# Mutations in a minibinder against Aquisalimonas TsaB

A lone tryptophan marks the site studied here on TsaB, a tRNA threonylcarbamoyladenosine biosynthesis protein from Aquisalimonas. It lies on a largely helical surface of small and aliphatic residues, interspersed with charged and polar side chains.

Target sequence: MLALDAVTDACSVAVHDGDRVFCRFAVMPRQHAARMLPLIDEVLEEAGLVAADLGAVAWGHGPGAFTGVRIAAGVVQGIAWSRELPVVGVSTLAALAQGAYRRHGVRTVWSALDARMGEVYWGGYVLEEGADVMVAAVPDCVGDPAQVPVSRALADAAGIGTGWQAYRQALTERVGSPALVDGEALPDARDMLPLARHALRAGQWTTARDAAPVYLRDRVTG

Starting binder, 65 residues: FKEIWKESFEELSKIDVDSPDAEEQAAEFIQKNYGDNFESPQDIEDQGEIAVWIMKRFVRKYLEQ

Predicted complex (target, then binder):
Amino acid sequence: MLALDAVTDACSVAVHDGDRVFCRFAVMPRQHAARMLPLIDEVLEEAGLVAADLGAVAWGHGPGAFTGVRIAAGVVQGIAWSRELPVVGVSTLAALAQGAYRRHGVRTVWSALDARMGEVYWGGYVLEEGADVMVAAVPDCVGDPAQVPVSRALADAAGIGTGWQAYRQALTERVGSPALVDGEALPDARDMLPLARHALRAGQWTTARDAAPVYLRDRVTG
Amino acid sequence: FKEIWKESFEELSKIDVDSPDAEEQAAEFIQKNYGDNFESPQDIEDQGEIAVWIMKRFVRKYLEQ
């Protein structure tokens, strides 16, 4: 499985060969397709894989900044269409939560990305035991940091993502002060692999035709 | 946002990907047929680069060469 993410300032790719994970992660503000394509070539070469070996493609389909989202969509659609591969769109906020589980062992996460214009992309995630994947307990949304949805299931959640750097005070007043806050965390394609593999086993995938970005705040900011 | 590959695969696949101007040919096709779907000339050039990269690595026609 190949995973791609470029929905934030980070550009990342990862491949799982059935046994090992090979990945690249880089912060590349205002970078274009030329940066993602070499990263894909590098992880496939390191894994000793060619295009014909891929069984599925996963990608960060949003929410987030639109830097590279059109590029990622084109790459995903092209790969999946040309090789007739299943596609799994992964929430950017889910990937943040999964990354926090990998790095810190946290089991509940308030994922937040700075949506600009005084808004935050917001989602609440809990670890599904046994599967070791983050699942949504509070669906992804966009809104005022002072009015974000809350849940008792997330009373002890870590605060993860750039929304916590941008709106720390408002989010703290809304949901409490997390014991762990990482306001610099960005989504990573390596954390999309376990989420996408879990979705595939559940029959939750699309064709290339239906692989489209998720726009929580639609074309108003444009 | 339109899926370039869904509507254009046969025409884009006629490009000789080993030609030194293959990316420019792909971008010109995309500009001519889908230019209104993109906000900048750089976006169109990026799609041309992606198209050639995909054809070289994933399109069965070129994998059999």

Every structure and every effect on binding described here was predicted by computation, not measured.

In the starting model, the binder's third helix laid I50, W53, I54 and F58 against the target's nonpolar residues, while its N-terminal loop and first helix reached target Q77, W81 and R209. Each step was compared with the parent sequence, meaning the best design up to that point.

## Step 1: I50→L and L63→W

Binder I50, in helix 3, rested against target A33, I71 and V75, while loop residue L63 only grazed target R83. Changing them to leucine and tryptophan was predicted to be tolerated, without gain, and the parent sequence stayed. L50 met target L37 and V75, and W63 lay against A52 and R83. Binder F1 and R57 lost some packing, so gains and losses may have cancelled.

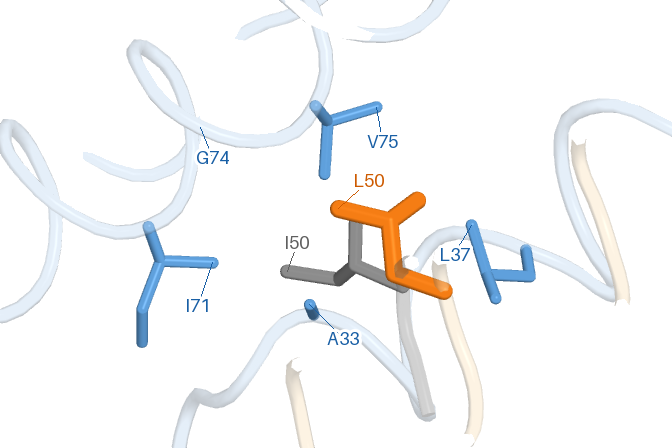
I50→L among target A33, L37, I71, G74 and V75, with the old side chain gray, the new one orange and target residues blue. These views use one predicted model apiece and draw its polar contacts as dashes; the text goes by what most predictions agree on, which may be fewer bonds.

## Step 2: W5→K

In helix 1, binder W5 covered target Q77 and G78. Lysine performed about equally in silico and was not adopted. It made no lasting target contact, which suggested that the ring contributed little net benefit in this parent sequence.

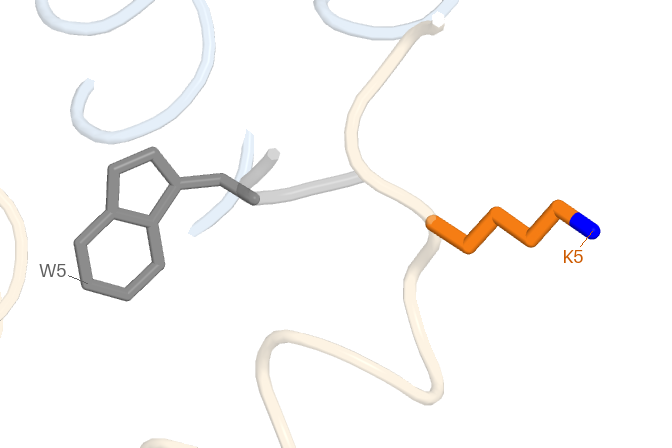
W5→K, with the old binder overlaid on the new pose and no target residue near enough to draw.

## Step 3: E49→D

This mutation shortened binder E49, a helix 3 residue touching target A34 and L37. It was predicted to be damaging and was dropped. The variant could not be placed reliably on the target, so its contacts were uncertain. Aspartate holds its charge closer to the backbone and favors helices less than glutamate, either of which might have mattered.

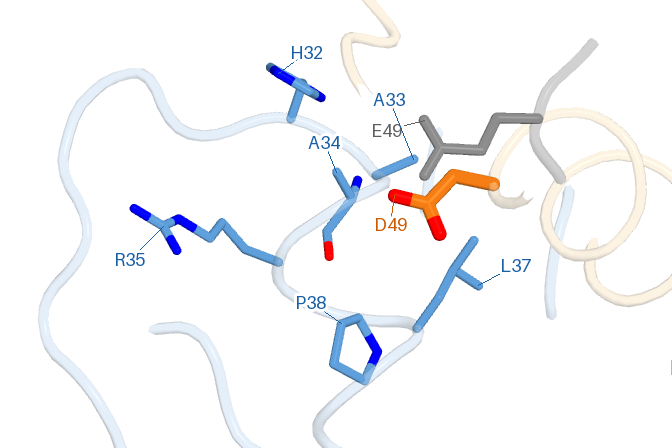
E49→D, overlaid on the earlier design's pose, near target A34, R35 and L37.

## Step 4: D46→N

Binder D46, also in helix 3, sat against target A33 and I71. Its replacement by the neutral amide was predicted to be harmless, leaving the parent sequence unchanged. N46 only brushed the same residues, so the negative charge appeared dispensable in this background.

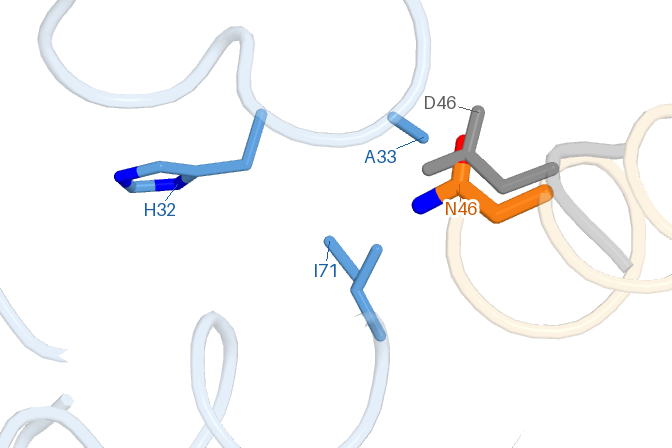
D46→N beside target H32, A33 and I71.

## Step 5: E49→Q

Glutamine replaced binder E49, the glutamate lying against target A34 and L37. The mutation was expected to enhance affinity and entered the parent sequence. Q49 formed a hydrogen bond to the backbone of target A34. Unlike aspartate, glutamine keeps glutamate's reach, and its neutral amide can donate a hydrogen bond, which probably suited this mostly nonpolar patch.

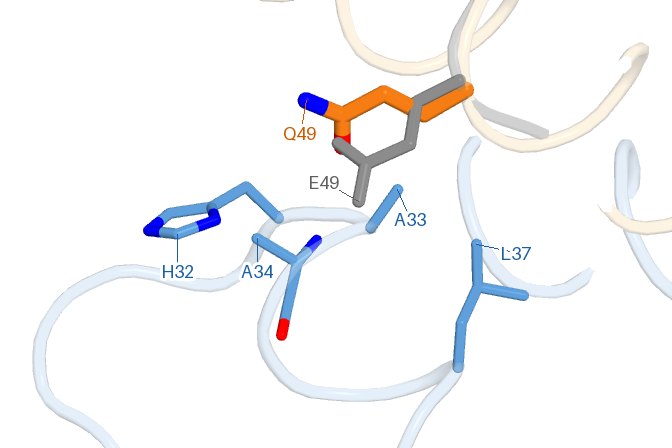
E49→Q with target H32, A33, A34 and L37.

## Step 6: K2→P

In the N-terminal loop, binder K2 made only glancing contact with target Q77. The proline variant outperformed the parent sequence in silico and replaced it. The backbone of P2 hydrogen-bonded to Q77. Farther away, binder Q42 gained a hydrogen bond to target H32, and binder I50 reached target L37. Proline restricts backbone rotation and may have held the loop in a shape that suited Q77.

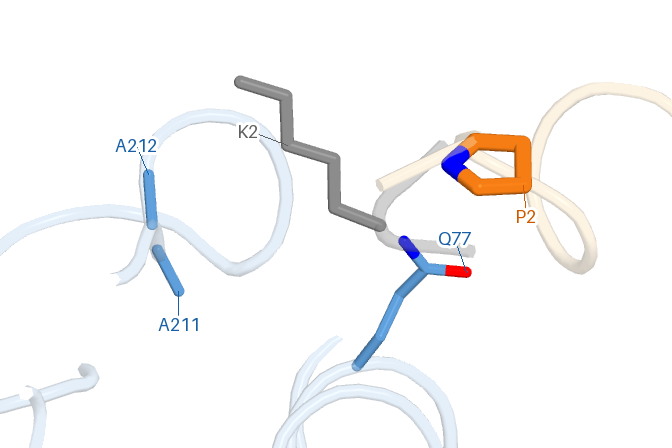
K2→P near target Q77, A211 and A212.

## Step 7: W5→L

Binder W5, which now lay across target Q77, G78 and W81, was changed to leucine. This was expected to reduce affinity, so tryptophan stayed. L5 touched only Q77, binder F1 and E3 lost their packing against target R70 and R209, and binder Q42 lost its hydrogen bond to H32. Since lysine had been tolerated earlier, the ring's value seemed to depend on the surrounding sequence.

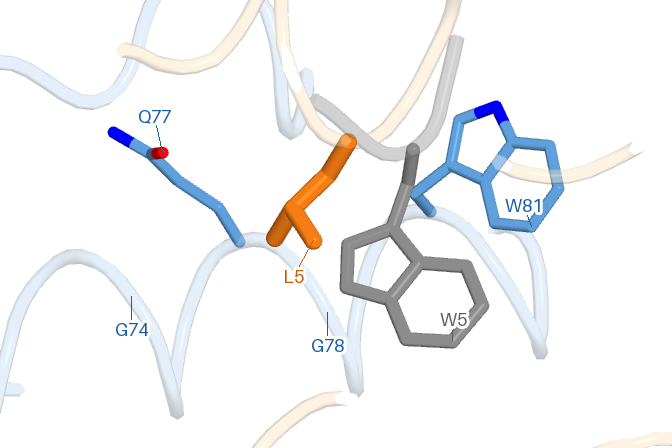
W5→L with target G74, Q77, G78 and W81.

## Step 8: L63→R

Near the binder's C-terminus, L63 had scarcely reached target R83. Arginine left predicted affinity about where it was and was not retained. R63 found no stable partner. Together with the neutral result when tryptophan was included here, this suggested a peripheral position.

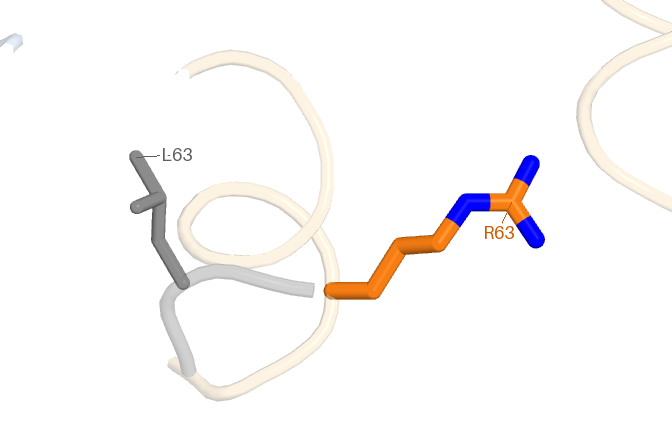
L63→R, with the old binder superposed on the new pose and no target residue within drawing range.

## Step 9: Q42→R and D43→N

In helix 3, binder Q42 touched and hydrogen-bonded to target H32, while D43 lightly brushed target R70. The double mutation was predicted to be severely damaging and was discarded. Neither new side chain held a target contact, and the binder shifted. Its D46 and Q47 lost hydrogen bonds to the backbone of target A33 and R70, and its I50 came away from I71. A more positive binder surface near R70 may have been responsible, but the two mutations were not separated.

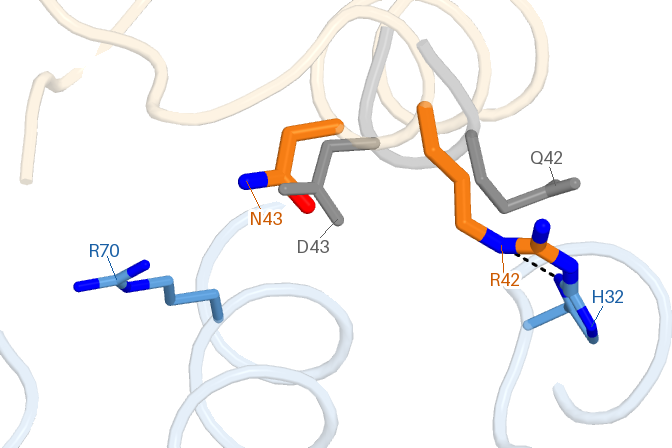
Q42→R and D43→N near target H32 and R70.

## Step 10: E3→N and K6→E

Binder loop residue E3 leaned on target R209, and K6 in helix 1 placed a positive charge close to that same arginine. The pair of mutations was predicted to be advantageous, and both were carried forward. N3 kept the contact, while E6 packed against R209 and formed a salt bridge. Binder E39 also gained packing against target R70, although Q42 lost its hydrogen bond and Q49 its contact with target A33. Turning repulsion into attraction was a plausible cause, but N3 may have contributed.

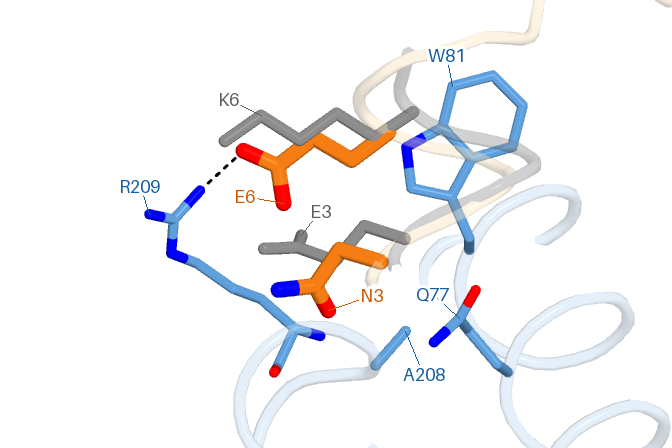
K6→E and E3→N with target Q77, W81, A208 and R209.

## Step 11: E39→M

Loop residue E39 of the binder lay against target R70 in a salt bridge. Methionine was predicted to be tolerated but offered no advantage, so glutamate remained. M39 touched target R70 and V220, perhaps offsetting the lost charge pair with nonpolar contact. The binder's N-terminus also rearranged: P2 and I4 lost backbone hydrogen bonds to target Q77, and N3 moved from R209 to Q77 and A208.

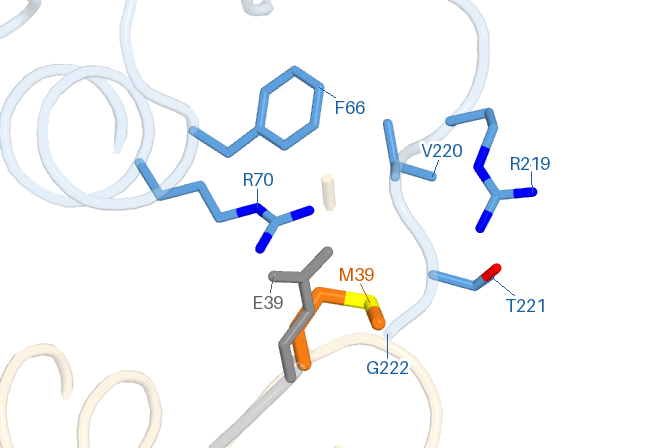
E39→M among target F66, R70, R219 and V220.

## Step 12: F9→Y and K61→P

Binder F9, in helix 1, rested on target W81, whereas K61 in the C-terminal loop had no persistent contact. Together the mutations were predicted to be helpful, and both joined the parent sequence. Y9 stayed on W81, and P61 likewise kept its predecessor's lack of contact. However, neighboring Y62 settled against target A51 and A52 and hydrogen-bonded to the A52 backbone, while binder R60 no longer sat near the like charge of target R83. Proline may have redirected the tail, though neither mutation was tested alone.

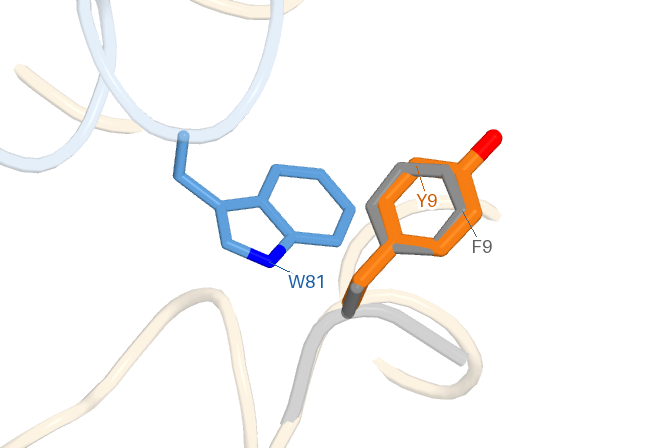
F9→Y beside target W81.

## Step 13: I4→T

Binder I4, in helix 1, hydrogen-bonded to target Q77 through its backbone. The threonine variant underperformed in silico and was set aside. T4 held no steady contact, and binder P2 and W5 also lost their backbone bonds to Q77, although N3 gained contacts with Q77 and A208. Threonine may have altered the local backbone shape. The lost bonds were only a partial explanation, since some had vanished without penalty in step 11.

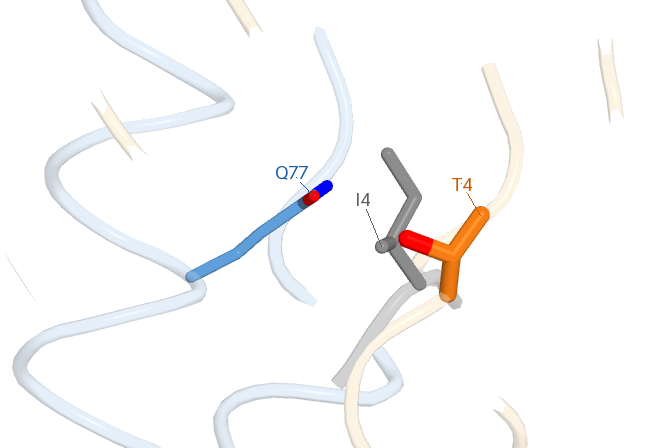
I4→T next to target Q77.

## Step 14: W5→L and E6→Y

Binder W5 spanned target Q77, G78 and W81 and made a backbone hydrogen bond to Q77, while E6 formed the salt bridge with target R209. Replacing both was predicted to be harmless, and the parent sequence was kept. L5 and Y6 both met W81, and Y6 also lay along R209. The backbone bonds to Q77 disappeared, but binder N3 gained contacts with target Q77 and A208, and I50 with G74. Tyrosine may have supplied aromatic surface lost with tryptophan, though the background had also changed since step 7.

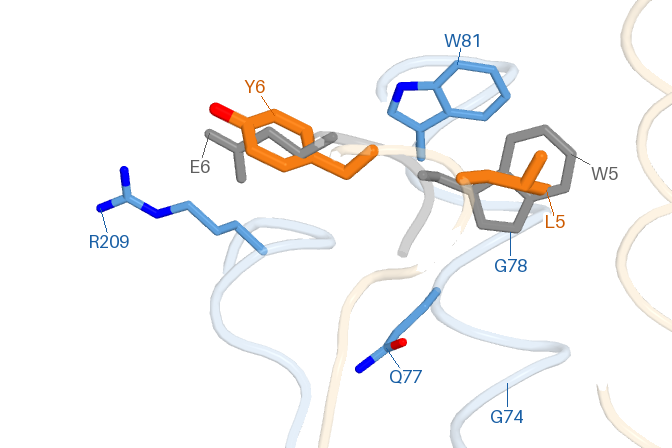
W5→L and E6→Y with target G74, Q77, G78, W81 and R209.

## Step 15: I50→F

Binder I50 nestled among target A33, L37, I71 and V75. Phenylalanine was expected to reduce affinity sharply and was rejected. The ring touched all those residues plus G74, but binder Q42 came off target H32, and binder D46 lost both its hydrogen bond to the A33 backbone and its contact with I71. As leucine had been tolerated in step 1, the larger ring probably wedged this end of helix 3 away.

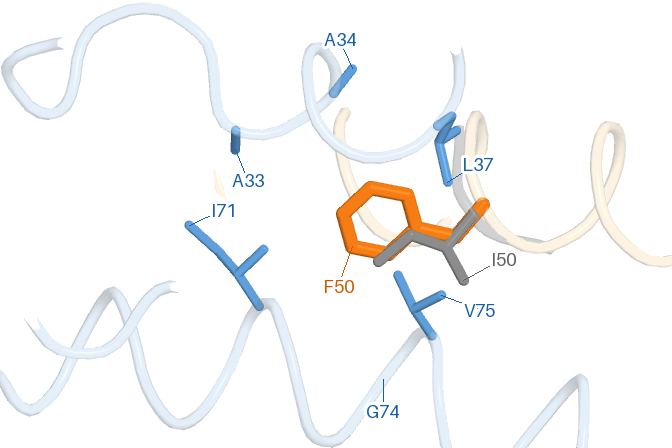
I50→F among target A33, A34, L37, I71, G74 and V75.

## The resulting design

The best design came from step 12 and far outperformed the start in silico, with a confidently modelled interface. It carried K2→P, E3→N, K6→E, F9→Y, E49→Q and K61→P.

Final sequence: FPNIWEESYEELSKIDVDSPDAEEQAAEFIQKNYGDNFESPQDIEDQGQIAVWIMKRFVRPYLEQ

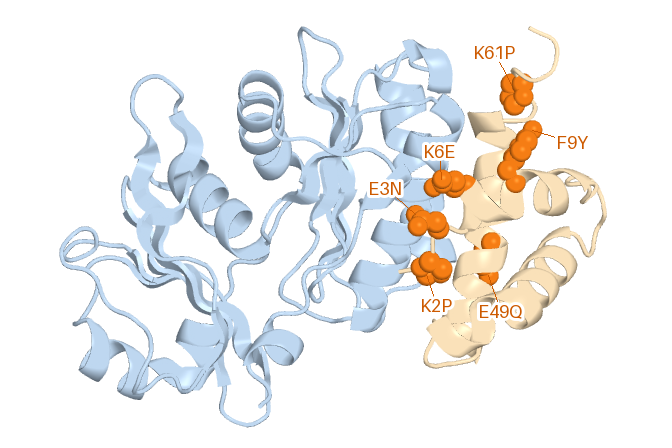
The whole final complex, with the target pale blue, the binder pale orange and side chains that differ from the start as orange spheres.

## What this target wants from a binder

The predictions favored a helix presenting a medium-sized aliphatic residue at binder position 50 to target L37 and V75, with glutamine at 49 reaching the A34 backbone. Binder W53, I54 and F58 extended the nonpolar face around target I79, and R57 paired with target D41, although these positions were never varied. Binder D46 and Q47 hydrogen-bonded to the target backbone, and asparagine was tolerated at 46.

At the binder's N-terminus, the models favored proline at 2 and isoleucine at 4, with backbone groups facing target Q77. Aromatic residues at 5 and 9 covered target W81, and glutamate at 6, introduced with N3, complemented target R209. At the other end, the favored pair Y9 and P61 came with binder Y62 lying on target A51 and A52.

The predictions argued against phenylalanine at binder position 50, aspartate at 49, threonine at 4, the combination of R42 and N43, and leucine at 5 as a lone change. More contact did not guarantee higher predicted affinity: both of the most damaging steps loosened the stretch of helix 3 facing target H32, A33 and I71.